Scientist: The target is ribosomal RNA small subunit methyltransferase D from Gammaproteobacteria: MAKASGNRLRIIGGQWRSRMLPFPDVEGLRPTTDRVRETVFNWLQPYLPGARVLDVFAGSGALGFEALSREAEQVTFFEKHPTAAKQLQDNAKTLQANNARIQQGDALSLLAMETAPFHIIFLDPPFKKDLLPNCIELIEQHSLTQTGSWVYIESEQELTQLAIPHHWRLHREKKAGQVKLRLFEVMDR

The starting minibinder is: QYSPSDFTPESQRAIVARFKVLRKRRRRRNGNGSDDDDDVDLDALSDEAVLRLFLRERGLLRPQ

A model of the two together, with the target as the first chain:
């Protein structure tokens, strides 16, 4: 049974600019606003072409599909919920995106299975679940970044204590309503 | 708007390497005989020159 058009995301730039993609009405799915996405991708513009990208908490795919639209070489999407993961697969087919790798599963489990670095990692977990420390630990333990990689972290504004590896340099930070946006550059150890 | 000096040497090399890969793939998809205007040999240019070309193509280059 088809839903009304209220559950759609809009691609802001790149080859699929203005395309609308459905996403399911799933409990806890929080779509990133257009304004937040515009900010993040203005920060990342020169680093996206040819990049290998990881969207750890893909949800609607707003971040990962935007990266693909802007010439990312490949985006890997982690999504735990089967309905959301299926919609990500269907959206990749609609866009004919052969460079989308959708993996259904728990983000921490899937991170532990990765073995090669990414140029860009998006960490936009569900709020107040305390998932970020373990994600950061696994990213470092499995060497999922390299010098010059970027890590984007979106969190609730109330999150005041998050241990950031010393070689991750804060490059950009912005408050957008109740959300804190942070972009880190990974430096030499 | 950017200039090449806005990037660390490591970031320059990463952007340049990826741009060269993207340019090579575009040539394969478009065929060899029709790209005279895009036939600049990026391997003959310095990293800074390649980065400047990348930024110009994307409208990100700061005017000099």
């Amino acid at each position: 049974m088809a839903k009304a058009s209220g559950n759609r995301l809009r691609i802001i730039g790149g080859q699929w600019r203005s395309r609308m993609l459905p996403f399911p009405d799933v409990e806890g799915l929080r779509p990133t606003t257009d304004r937040v996405r515009e900010t993040v991708f203005n920060w990342l513009q020169p680093y996206l072409p040819g990049a290998r990208v990881l969207d750890v908490f893909a949800g609607s795919g707003a971040l990962g599909f935007e990266a693909l639209s802007r010439e990312a070489e490949q985006v890997t999407f982690f999504e735990k919920h089967p309905t959301a993961a299926k919609q990500l697969q269907d959206n990749a087919k609609t866009l004919q995106a052969n460079n989308a790798r959708i993996q259904q599963g728990d983000a921490l489990s899937l991170l532990a299975m990765e073995t090669a670095p990414f140029h860009i990692i998006f960490l936009d977990p569900p709020f107040k679940k305390d998932l970020l420390p373990n994600c950061i630990e696994l990213i470092e333990q499995h060497s999922l970044t390299q010098t010059g990689s970027w890590v984007y972290i979106e969190s609730e504004q109330e999150l005041t204590q998050l241990a950031i590896p010393h070689h991750w340099r804060l490059h950009r930070e912005k408050k957008a309503g109740q959300v804190k946006l942070r972009l880190f550059e990974v430096m030499d150890r | 708007q950017y200039s090449p000096s806005d990037f660390t040497p490591e970031s320059q090399r990463a952007i340049v390497a990826r741009f060269k890969v993207l340019r090579k793939r575009r040539r394969r998809r478009n065929g060899n005989g029709s790209d005279d205007d895009d036939d600049v040999d990026l391997d003959a240019l310095s990293d800074e020159a390649v980065l400047r070309l990348f930024l110009r193509e994307r409208g990100l280059l700061r005017p000099q």

Colleague: All structures and binding outcomes here are computer predictions, not measurements.

Scientist: What does R18Y do in the binder's first helix?

Colleague: R18 hydrogen-bonds to the backbone of target Y47 and P49 and to H119, and lies against G50 and H119. The mutant ranks far worse than the start, with no reliable binding pose. Tyrosine probably cannot reproduce the hydrogen bonds that arginine donates in several directions.

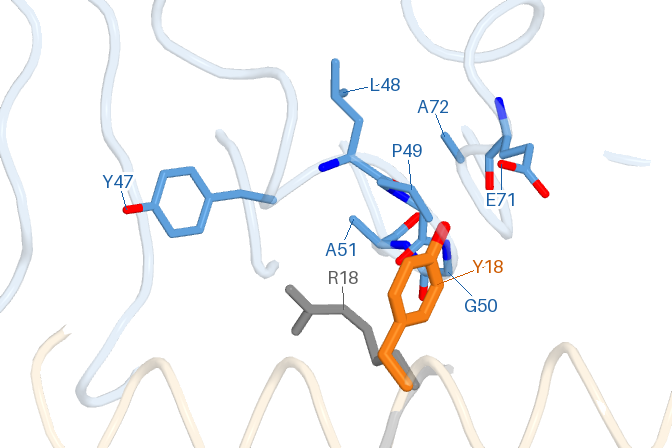
R18Y is overlaid on the earlier pose near target Y47, P49 and G50, with the old side chain gray, the new one orange and target residues blue. Only one of the repeated predictions is pictured each time, with dashes for its possible hydrogen bonds; the text follows the consensus of the predictions, so the two can differ.

Scientist: And I15A, R18Y, L22R and R25Q together?

Colleague: Besides R18's contacts, I15 touches target Y47, L22 rests on P49 and G50, and R25 forms a salt bridge with E73. This combination ranks far worse and cannot be placed with confidence. R18Y could account for that alone, so the other substitutions cannot be judged.

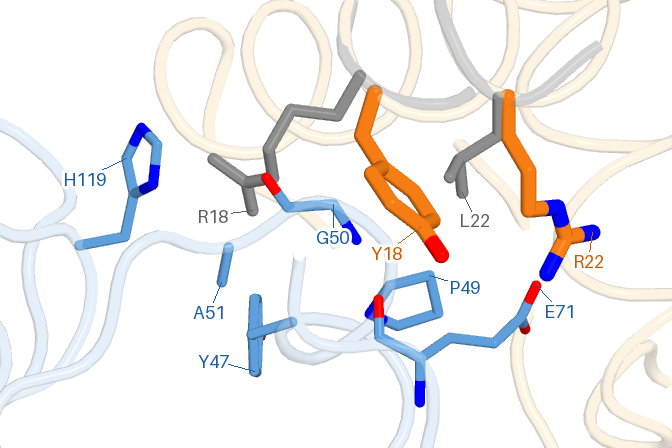
R18Y and L22R are overlaid on the earlier pose beside target Y47, P49, G50 and H119.

Scientist: What about F54L, in the second helix?

Colleague: F54 covers target P46 and P49. The ranking hardly moves, so the start remains the best design so far. L54 reaches only P49. Elsewhere, binder L22 and R26 gain contacts with target E71, while binder E10 leaves T147 and the like-charged D188, and S11 loses its hydrogen bond to target E185. These shifts may cancel out.

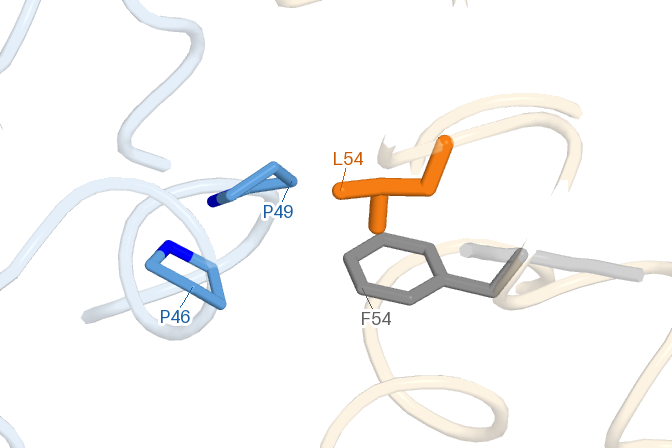
F54L is shown with target P46 and P49.

Scientist: And F54K?

Colleague: This replaces the same ring over the target's prolines, and it ranks far worse. No dependable pose emerges. That nonpolar patch seems to tolerate a smaller hydrophobic residue but offers little to compensate a charge.

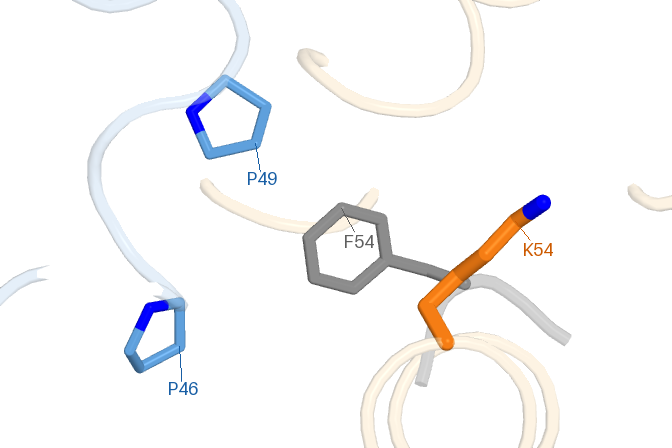
F54K is shown beside target P46 and P49.

Scientist: How does R18M fare?

Colleague: It removes the arginine bonded to the target's backbone and H119, and the result ranks far worse. The binder's placement is uncertain. Methionine is long and flexible but cannot donate hydrogen bonds, which suggests that reach alone is insufficient.

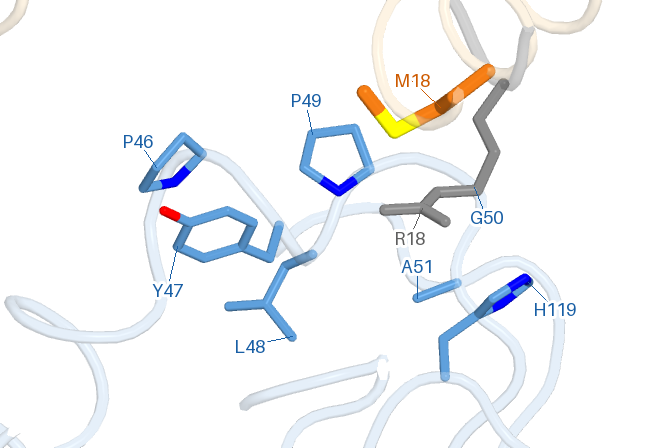
R18M is superimposed on the earlier pose near target Y47, P49 and H119.

Scientist: What happens with S11M?

Colleague: S11, in the first helix, hydrogen-bonds to E185 on a target strand. With methionine the design ranks far worse and has no convincing pose. The lost hydroxyl, the added bulk or both could be responsible.

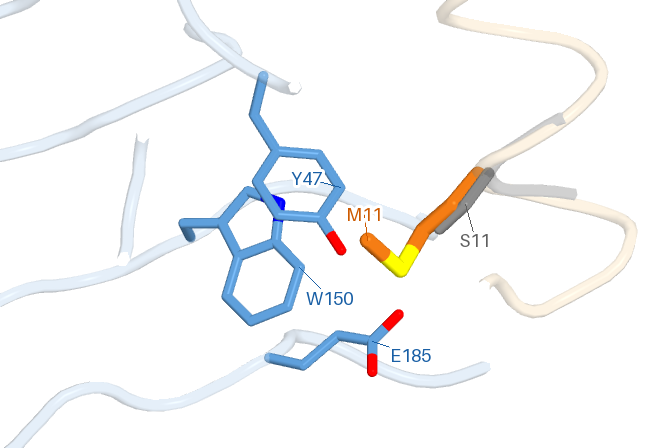
S11M is overlaid on the earlier pose near target Y47, W150 and E185.

Scientist: And Y2M?

Colleague: Y2, in the binder's opening loop, leans on target P46. This mutant ranks far worse, and its pose is unreliable. Aromatic rings stack well against proline, and a flexible methionine probably makes a poor replacement for that flat face.

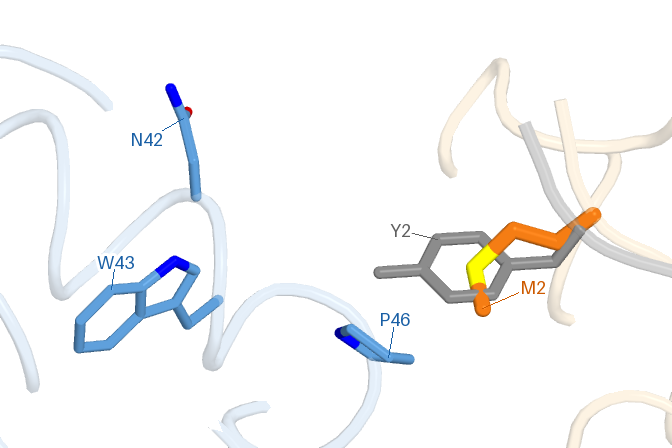
Y2M is superimposed on the earlier pose beside target N42, W43 and P46.

Scientist: What about R18L?

Colleague: The arginine both packs and hydrogen-bonds around target Y47 to G50 and H119. Leucine ranks far worse, leaving no trustworthy pose. Together with tyrosine and methionine, it points to a need for arginine's charged, hydrogen-bonding tip.

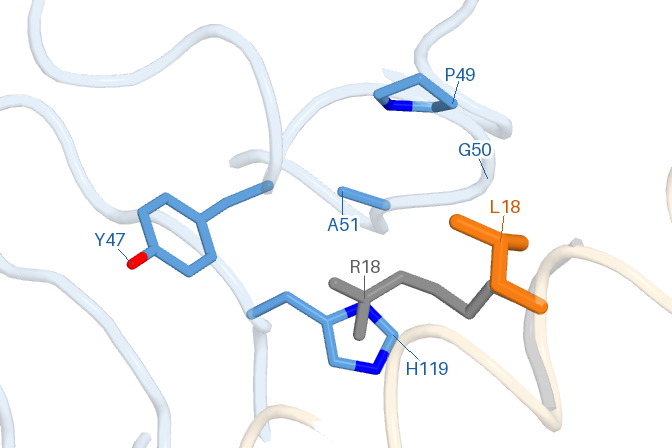
R18L is overlaid on the earlier pose near target Y47, P49, G50 and H119.

Scientist: What does L22V do?

Colleague: L22 sits on the target loop at P49 and G50. Valine ranks worse, and its contacts cannot be read with confidence. It is still hydrophobic, but may be too short to reach the loop from the first helix.

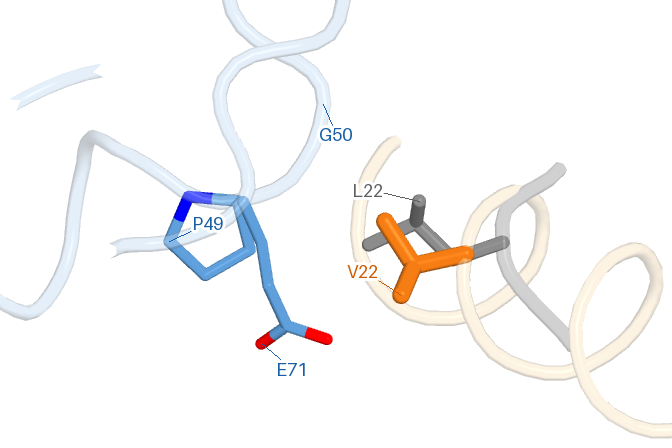
L22V is shown with target P49, G50 and E71.

Scientist: And R58Y?

Colleague: R58, in the second helix, lies against target P49 and forms a salt bridge with E71. The mutant ranks far better and becomes the best design so far. Y58 packs against both residues and hydrogen-bonds to E71. Its ring likely gives the proline a broader, more rigid surface, while its hydroxyl preserves a polar link to the glutamate.

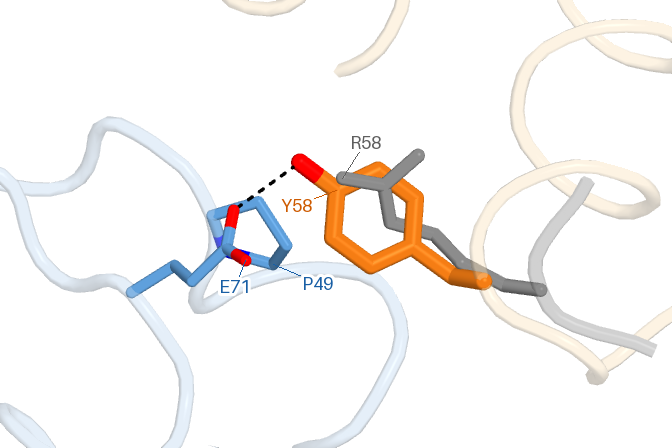
R58Y is shown beside target P49 and E71.

Scientist: With Y58 in place, what does F7L do?

Colleague: F7, in the opening loop, contacts target P46 and Y47. Leucine ranks better and is carried forward. It keeps both partners, while binder Y2 gains packing and a hydrogen bond with target Q45, and binder T8 meets W150. However, binder L22 loses P49, F54 loses P46, and Y58 loses its hydrogen bond to E71. The smaller side chain may let the loop settle differently, at some cost to the helices.

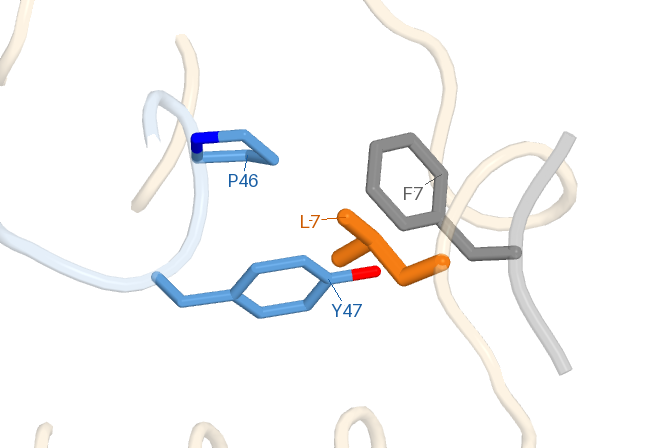
F7L is shown with target P46 and Y47.

Scientist: How about E10A?

Colleague: E10, early in the first helix, touches target T147 and M187 and sits near the like-charged E185. Alanine ranks worse, so glutamate stays. A10 keeps only T147. Binder Y2 loses target Q45 and L7 loses P46, although I15 and F54 gain P46 and L22 regains P49. The lost contacts may outweigh any relief from charge repulsion.

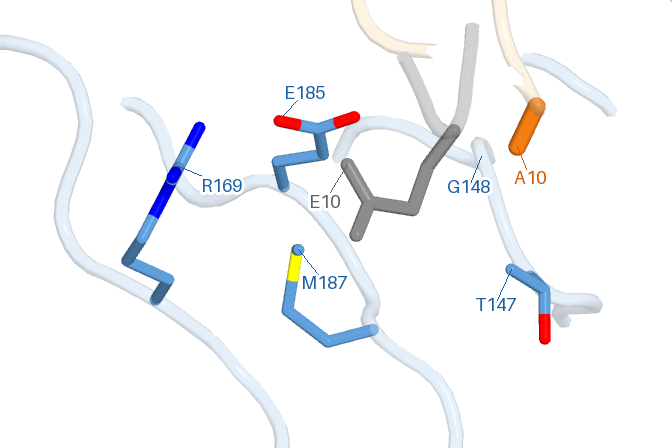
E10A is shown near target T147, E185 and M187.

Scientist: What if L7F, E10A, A14S and L22I are combined?

Colleague: Beforehand, binder L7 contacts target P46 and Y47, E10 contacts T147 and M187, A14 grazes T147 and G148, and L22 rests on G50 and E73. The combination ranks better and is now the best design so far.

F7 holds P46 and Y47, A10 keeps T147, S14 brushes H119, and I22 sits on P49. Binder I15 and F54 gain target P46, and Y58 recovers its hydrogen bond to E71, while Y2 gives up Q45 and T8 gives up W150. Fuller coverage of the prolines may explain the gain, but no single substitution can take the credit. E10A ranks worse alone and L7F reverses an improvement, so their effects may depend on their neighbors.

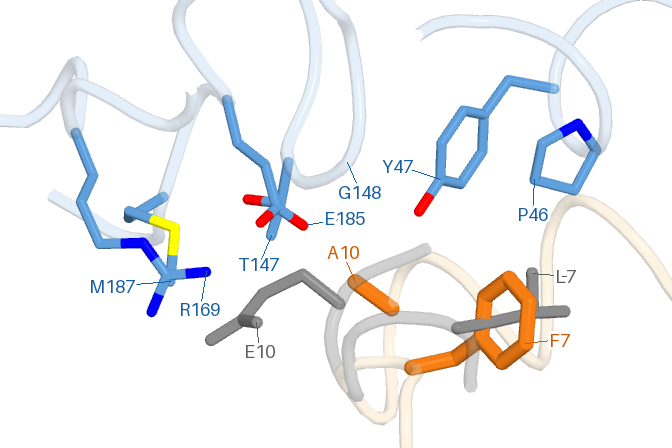
E10A and L7F are shown with target P46, Y47, T147 and M187.

Scientist: And Q12M, R26K, R28A and A49E together?

Colleague: Binder R26 forms a salt bridge with target E71, while the other three make no lasting target contact. The mutant ranks about level and is not kept. None of the new residues engages the target steadily, so that salt bridge appears dispensable, unless the other substitutions offset its loss.

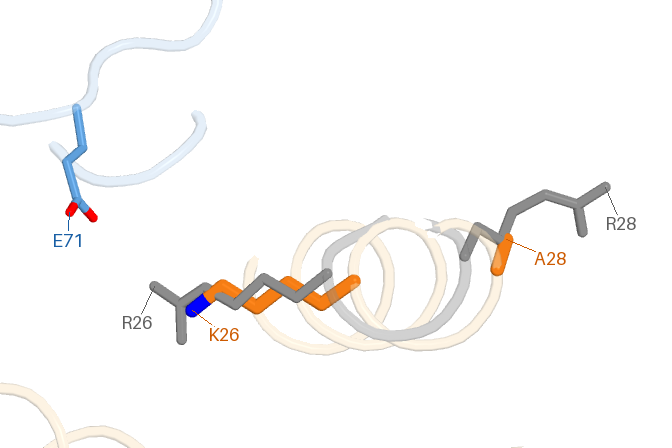
R26K and R28A are shown with target E71.

Scientist: What does S14T do?

Colleague: S14 only skims target H119. The design ranks worse with threonine, so serine stays. T14 still skims H119, but binder I15 loses target P46, and R18 loses its hydrogen bond to the P49 backbone. The extra methyl group may nudge the first helix out of position.

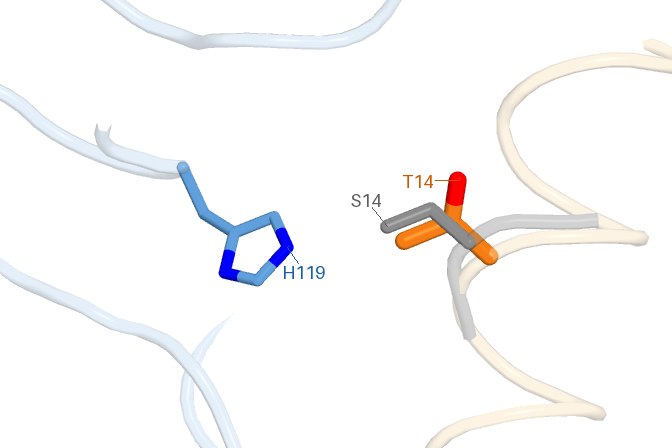
S14T is shown beside target H119.

Scientist: Which design is best overall?

Colleague: The one carrying E10A, A14S, L22I and R58Y, which ranks far better than the start and has a confidently predicted interface: QYSPSDFTPASQRSIVARFKVIRKRRRRRNGNGSDDDDDVDLDALSDEAVLRLFLREYGLLRPQ

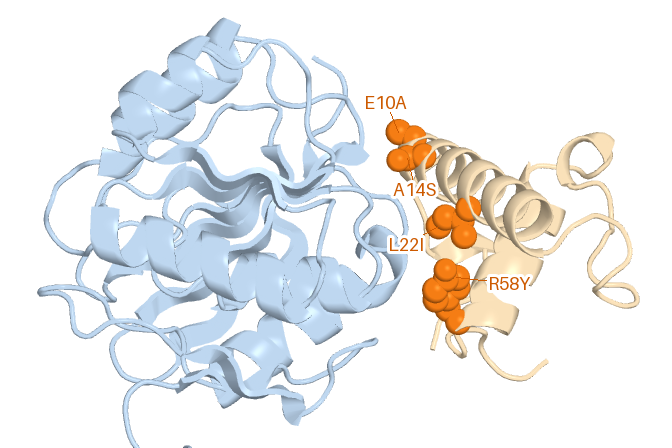
The final complex is shown with the target pale blue, the binder pale orange and side chains that differ from the start as orange spheres.

Scientist: So what does this target want from a binder?

Colleague: The predictions favor aromatic and hydrophobic cover over target P46, Y47 and P49, supplied by binder Y2, F7, I15, I22, F54 and Y58. Tyrosine at 58 gives the clearest single gain, combining packing with a hydrogen bond to target E71. Leucine can also serve at 7 or 54.

Around that patch, they favor arginine at binder position 18 for the target backbone, serine at 11 for E185, and a small residue at 14. Binder R25 and R26 pair with target E73 and E71, though neither is tested alone, and alanine at 10 is supported only in combination. The predictions disfavor replacing R18 with an aromatic or nonpolar residue, as well as lysine at 54, methionine at 2 or 11, valine at 22 and threonine at 14.